The target is a bacterial CYTH domain-containing protein. Its site is formed mostly by beta strands and includes a cluster of charged side chains, a partly hydrophobic patch and an acidic loop.

Target sequence: MRNIELKARLTNRERAAAACRELGAALQGDIHQRDTYFAVPEGRLKLRESDPGEDYLVFYHRPDIPGPKGCDYDIAVVDRGVRGLLCAALGTLAVVEKMRTLYLWKNVRIHLDAVAGCGDYLEFEAVLGPEDTEKDCVDKLLRLQELFGTEPGDLIETSYLEMALTL

The starting design is a 67-residue minibinder: MDPAAVIRFFLLTDLSGEARRYYSDAVDAAEAIPDPDESEREVEAIYEELKERYGEPPRAVLKGPSD

Co-folded model of the target and the binder:
Amino acid sequence: MRNIELKARLTNRERAAAACRELGAALQGDIHQRDTYFAVPEGRLKLRESDPGEDYLVFYHRPDIPGPKGCDYDIAVVDRGVRGLLCAALGTLAVVEKMRTLYLWKNVRIHLDAVAGCGDYLEFEAVLGPEDTEKDCVDKLLRLQELFGTEPGDLIETSYLEMALTL
Amino acid sequence: MDPAAVIRFFLLTDLSGEARRYYSDAVDAAEAIPDPDESEREVEAIYEELKERYGEPPRAVLKGPSD
Repeated sequence: MRNIELKARLTNRERAAAACRELGAALQGDIHQRDTYFAVPEGRLKLRESDPGEDYLVFYHRPDIPGPKGCDYDIAVVDRGVRGLLCAALGTLAVVEKMRTLYLWKNVRIHLDAVAGCGDYLEFEAVLGPEDTEKDCVDKLLRLQELFGTEPGDLIETSYLEMALTL
Repeated sequence: MDPAAVIRFFLLTDLSGEARRYYSDAVDAAEAIPDPDESEREVEAIYEELKERYGEPPRAVLKGPSD
């Protein structure tokens, strides 16, 4: 699976909601997420506990660049009871908790995140389908950035994991 | 959760060609039904058909590596 994503500081939640309405993006609701990151030799491994939703492990690589970026990943649905075992076996790098408001627009997930201890963030995540190119997805995300009024200075190159590690 | 929106997302991320067009037209027709209970039942029928045909619930595409 491959996604293209763009993350920015969310400075105006009302403007973001208005942009979603202008797009006709479908509000899906709020999701509480608790992400536990484990120490691994390469890449990133996290357990995502979602309420509502399923709990899953994600293994992925993420470049730290501002603007649109590609991500390859592997997912396994699990029972959240594995958390203690994995923490004991691998060690815990960090825990990130957030409340995510999810909208769907075309092949894009739009996230309005309130991240505990880190502030509010906007994320666009385009999922590459069979008829998509990376260039078209990057262009789509740049147009969303313009519509949402996200300034270049609001773009975030680091992940929530890296923010949590520098607190 | 809006199941029609989840189906449309699945169609764009997992299907192409005639299959995508067929189910896109089916969802459009289901949402155009004036009776909201009938509309909902038709959307749910499309959801279940996709699950049977492709082996995964359409909402599985909502999982990802996002922060």

The binder's first helix sets F9 against the patch around the target's L104 and V127, while its C-terminal tail reaches among the target's K7, K46, R48 and R100. Each round makes substitutions in the parent, the best design so far. All structures and effects on binding are computed, and none has been tested experimentally.

Is F9D with D67N favourable for binding, when F9 rests on the target's L104, N107, V108, R109 and V127, and D67 forms a salt bridge with its K7?

The pair is predicted to be strongly unfavourable, and the variant has no reliable bound position. A carboxylate probably suits the hydrophobic patch poorly, and neutral asparagine cannot keep the salt bridge, but the two effects cannot be separated.

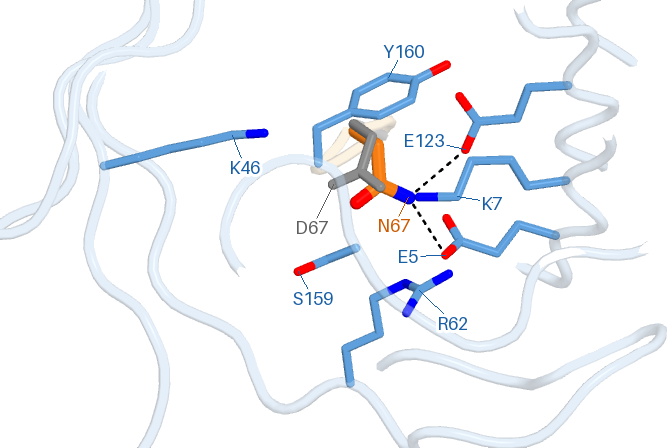
D67N is shown near the target's K7, S159 and Y160, with the old side chain gray, the new one orange and target residues blue. Each close-up shows one of several predicted models, with close polar atoms joined by dashes; only those that persist from model to model count as bonds in the text.

Does D2H with D67H make a stronger binder, given that D2 has a backbone hydrogen bond with the target's Q28 and D67 pairs with its K7?

No, the prediction is a far weaker binder, with no dependable placement. Histidine is bulkier than aspartate and lacks its negative charge, a plausible mismatch for the basic residues around the tail, though D2H may also contribute.

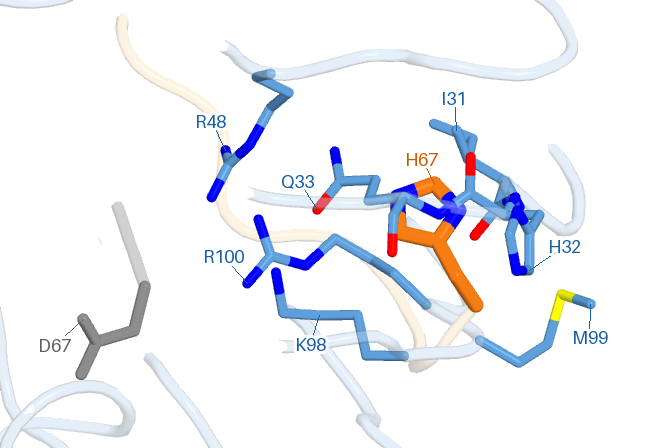
D67H is laid onto the parent's pose, near the target's Q33, R48, K98 and R100.

Is binding gained or reduced with L12S and R20E, where L12 leans on the target's K106 and R20 forms a salt bridge with its E131?

Predicted binding is reduced. S12 touches the target's N107 instead, and E20 puts a negative charge beside E131. Repulsion and the loss of leucine's nonpolar surface could both matter.

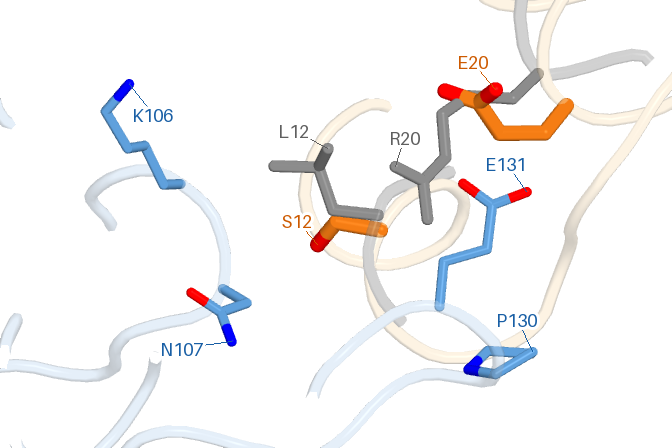
L12S and R20E appear with the target's K106, N107, P130 and E131.

Does K63A improve, impair or maintain binding, when this tail lysine lies along the target's Y56, I75 and V77 and pairs with its E54?

It likely maintains binding in the model, and the parent stays. A63 still touches Y56 and I75, while the binder's R59 takes up a salt bridge with E54, which may compensate for the missing lysine.

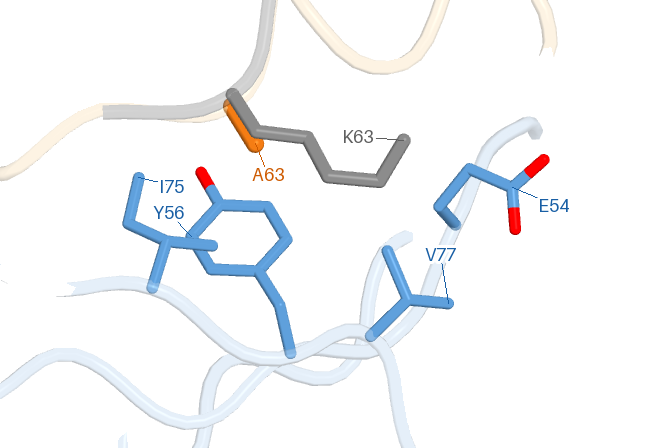
K63A is shown with the target's E54, Y56, I75 and V77.

Is binding diminished by R20N, which replaces the second-helix arginine paired with the target's E131?

Yes, predicted binding is greatly diminished. N20 makes no lasting contact with the target. Asparagine is short and neutral, so this single substitution suggests that the acidic loop needs arginine's reach, its charge or both.

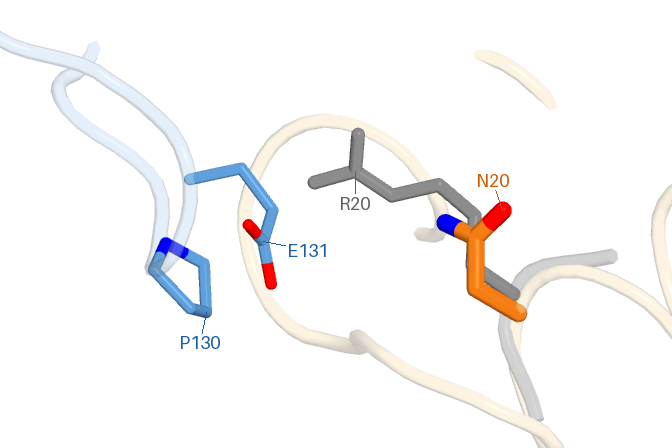
R20N is shown with the target's P130 and E131.

Are S16D and S66I favourable together, when S16 sits against the target's E131 and S66 hydrogen-bonds with its K46, R48 and R100?

They are computed to be very unfavourable, leaving no trustworthy bound arrangement. Aspartate could repel E131, and branched isoleucine could crowd the tail's polar surroundings. Either might be responsible.

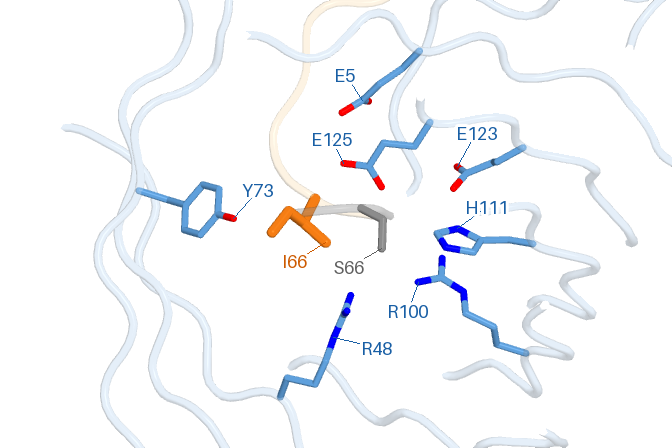
S66I appears among the target's R48, R100, H111, E123 and E125.

Is the F9Q and K63M variant a stronger binder, given that F9 covers the target's L104 and V127 and K63 pairs with its E54?

No, it is expected to be much weaker, and its position on the target is uncertain. Since alanine is tolerated at binder position 63, suspicion falls on trading the aromatic ring for polar glutamine, although this round does not isolate that change.

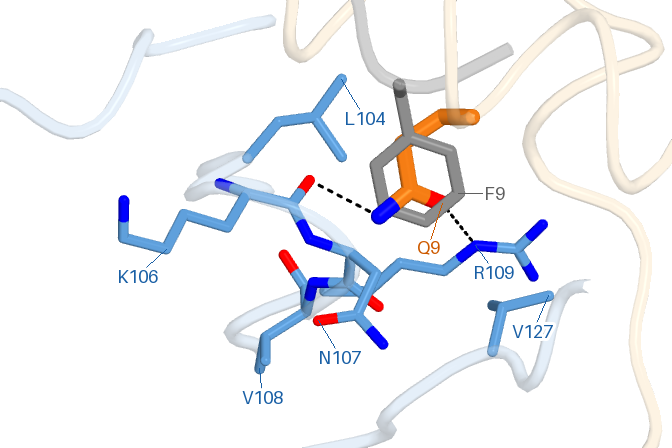
F9Q is shown with the target's L104, N107, V108, R109 and V127.

Is binding gained or reduced with S66A, which removes a hydroxyl that hydrogen-bonds to the target's R48 and R100?

Neither; modelled binding is about the same, and the parent is kept. A66 retains backbone hydrogen bonds with the target's K46 and R48 and adds one with E125. The backbone seems to do much of the work here.

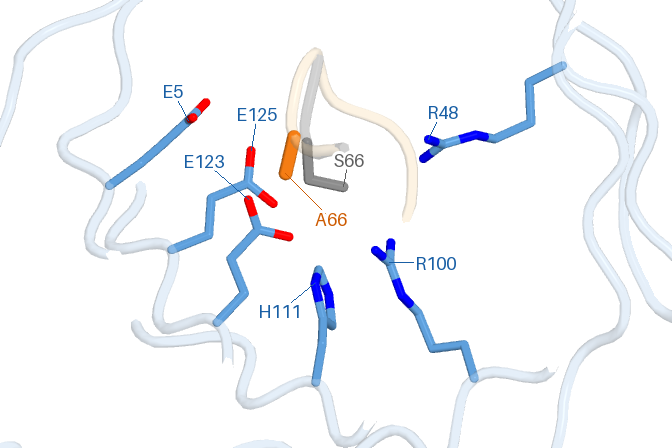
S66A appears with the target's R48, R100, E123 and E125.

Do M1V and L15K improve, impair or maintain binding, when the binder's M1 lies against the target's Q28, bonding backbone to backbone, and L15 only grazes its P130?

They likely impair it, according to the prediction. Both new residues make only marginal contact. The binder's S16 and G17 also lose hold of the target's E131, which may outweigh contacts gained elsewhere. Neither substitution can be singled out.

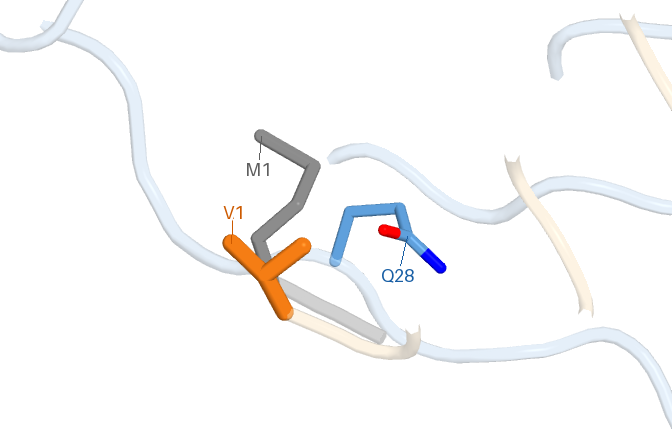
M1V is shown beside the target's Q28.

Is binding diminished when R20L puts leucine in place of the arginine that lies against, and pairs with, the target's E131?

Yes, it falls sharply in the model. Like asparagine, leucine keeps no stable contact, which again points to the salt bridge. The contacts do not explain why the earlier variant containing R20E suffers less than these two.

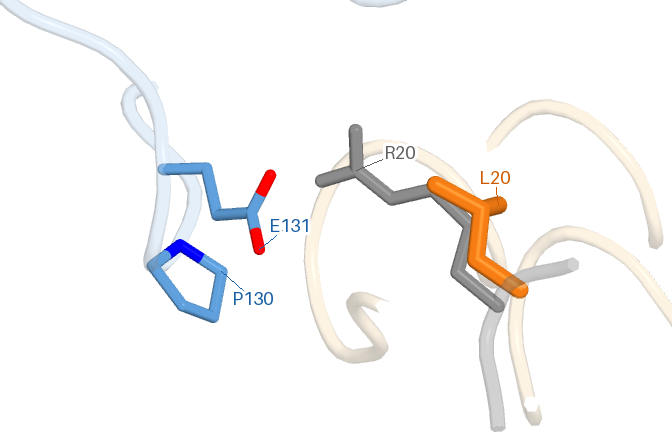
R20L appears with the target's P130 and E131.

Is R20K with P65Y favourable, given that R20 pairs with the target's E131 and P65 nestles against its Y60, C71 and Y73?

The prediction is strongly unfavourable, with no convincing placement of the binder. Lysine keeps the charge but has a different hydrogen-bonding geometry, while tyrosine adds bulk and removes proline's backbone constraint. Either could be costly, so lysine's suitability alone remains unknown.

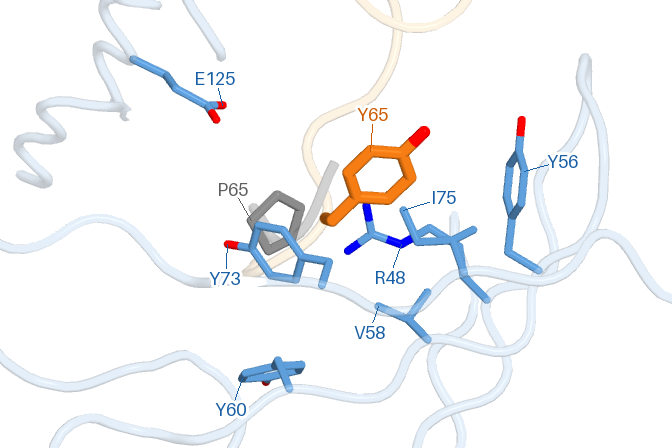
P65Y is shown among the target's Y56, V58, Y60, Y73 and I75.

Does F9W make a stronger binder by enlarging the ring that meets the target's L104, N107, V108, R109 and V127?

No, it is predicted to be far weaker, and no reliable complex emerges. Being aromatic and hydrophobic is apparently not enough. The patch probably fits phenylalanine's size and shape too closely to accept tryptophan.

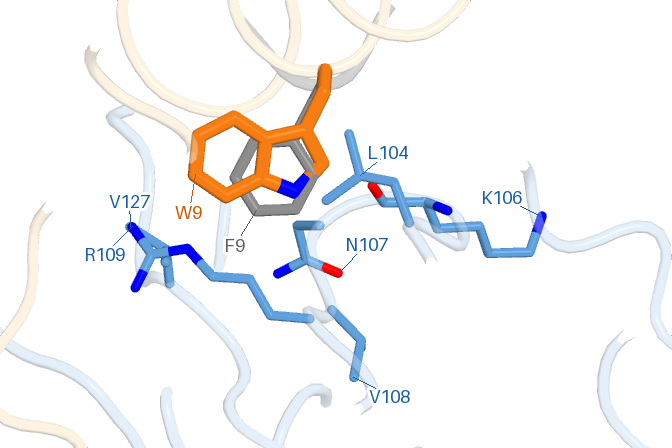
F9W appears with the target's L104, N107, V108, R109 and V127.

Is binding gained or reduced with M1K and P65I, where the binder's M1 holds the target's Q28 and P65 touches its Y60, C71 and Y73?

Computed binding is greatly reduced. K1 only brushes Q28, and the binder's D2 loses its hydrogen bond there. I65 meets the target's N3, V58, Y73 and I75, but neighbouring tail residues lose contact with its L104 and V77. A loosened N-terminus, a shifted tail or both may account for the drop.

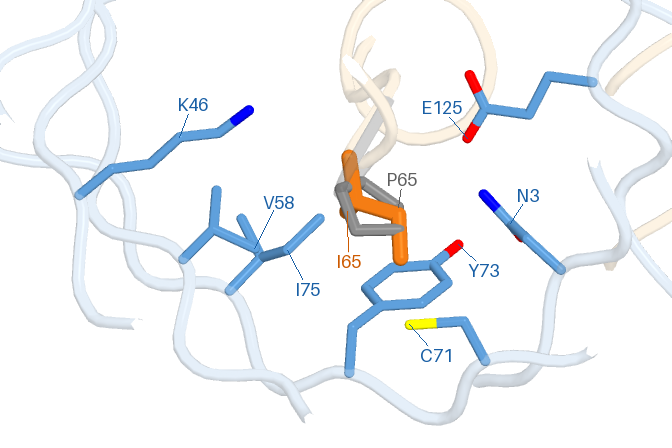
P65I is shown with the target's N3, K46, V58, Y73 and I75.

Do A60K and G64S improve, impair or maintain binding, when A60 has no regular target contact and G64 makes a backbone hydrogen bond with the target's Y56?

They are predicted to improve it, and both are carried forward in the new parent. S64 keeps the Y56 bond, adds a backbone bond with the target's R48, lies against R109 and hydrogen-bonds to E125. The binder's S66 gains bonds to the target's E123 and E125, although P65 loses contact with Y60 and C71.

A small hydroxyl donor is a natural partner for these carboxylates. K60 has no consistent contact in this model, so serine offers the more visible explanation, but neither substitution is tested alone.

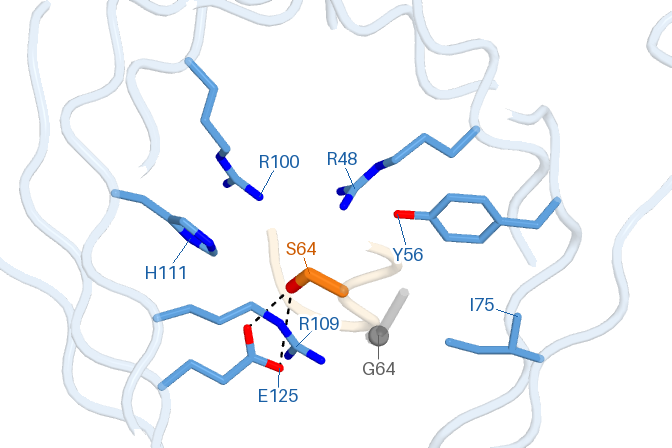
G64S appears with the target's R48, Y56, R109 and E125.

Is binding diminished by P58F, which replaces a fourth-helix proline that makes no sustained contact with the target?

No; predicted binding is enhanced, and this variant becomes the parent. F58 makes no sustained contact either, but the neighbouring R59 gains a salt bridge with the target's E54. In the first helix, T13 gains contact with the target's N107 while F9 and L12 shed some contact nearby. The benefit is probably indirect, perhaps because removing proline lets the helix adjust and present R59.

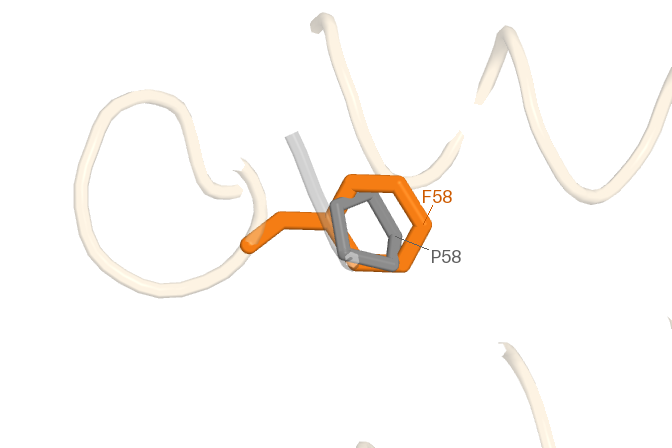
P58F is shown with no target residue close enough to be drawn.

Are D2E and E56K favourable, when D2 touches the target's A26 and has a backbone bond with its Q28, and E56 only skims its V77?

They are modelled as highly unfavourable. E2 retains only faint contact, K56 has no stable partner, and the binder's R59 loses its salt bridge with the target's E54. The longer acid may fit poorly, or the charge reversal may disturb a helix already carrying R59 and K60.

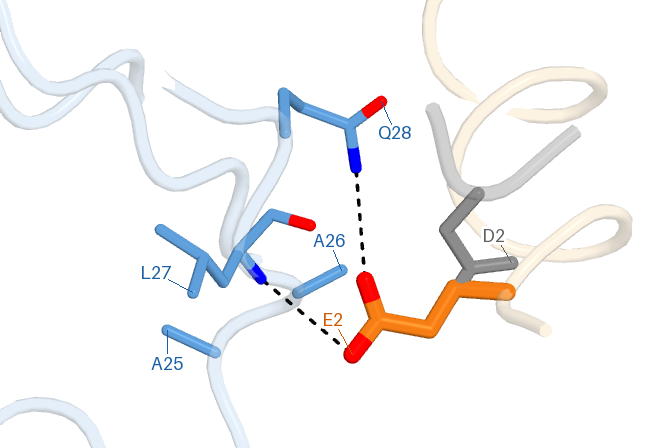
D2E appears with the target's A25, A26, L27 and Q28.

Does S66A make a stronger binder in this parent, where the serine now hydrogen-bonds to the target's E123 and E125?

No, it is expected to bind about as well, so serine stays. A66 keeps the backbone bonds with the target's K46 and R48 and rests against E125. The hydroxyl again appears dispensable, even with different partners.

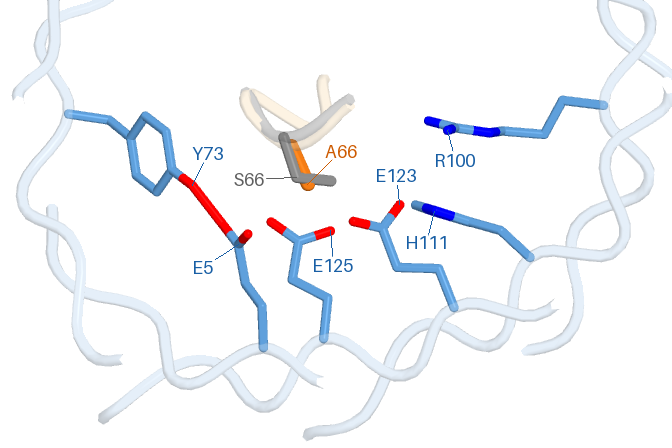
S66A is shown with the target's R100, H111, E123 and E125.

The best design overall carries P58F, A60K and G64S, and is predicted to bind far better than the start, with a confidently modelled interface.

Final sequence: MDPAAVIRFFLLTDLSGEARRYYSDAVDAAEAIPDPDESEREVEAIYEELKERYGEPFRKVLKSPSD

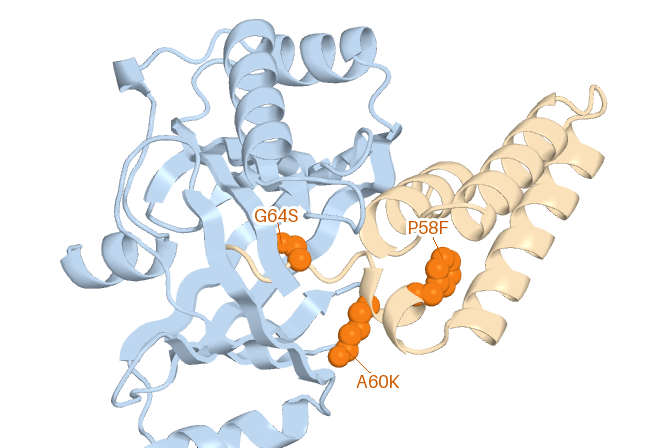
The whole final complex has the target in pale blue and the binder in pale orange, with side chains that differ from the start as orange spheres.

What does this target want from a binder?

The predictions favour phenylalanine at binder position 9, against the target's L104 and V127 patch, and arginine at 20, paired with its E131. In the tail, they favour serine at 64 near the target's E125, proline at 65, a small residue such as serine or alanine at 66, and aspartate at 67 beside its K7. The evidence for 64, 65 and 67 comes only from paired substitutions.

They also favour phenylalanine over proline at 58, apparently to support the R59 salt bridge. Lysine at 60 touches the target's I75 and V77 in the final model, though its own contribution is unknown, while lysine at 63 looks replaceable by alanine in the starting design.

The predictions argue against tryptophan at 9 and neutral replacements for R20. Less directly, they argue against polar residues at 9, acids facing the target's E131, bulky side chains at the tail's end, and changes that loosen the binder's N-terminus from the target's Q28.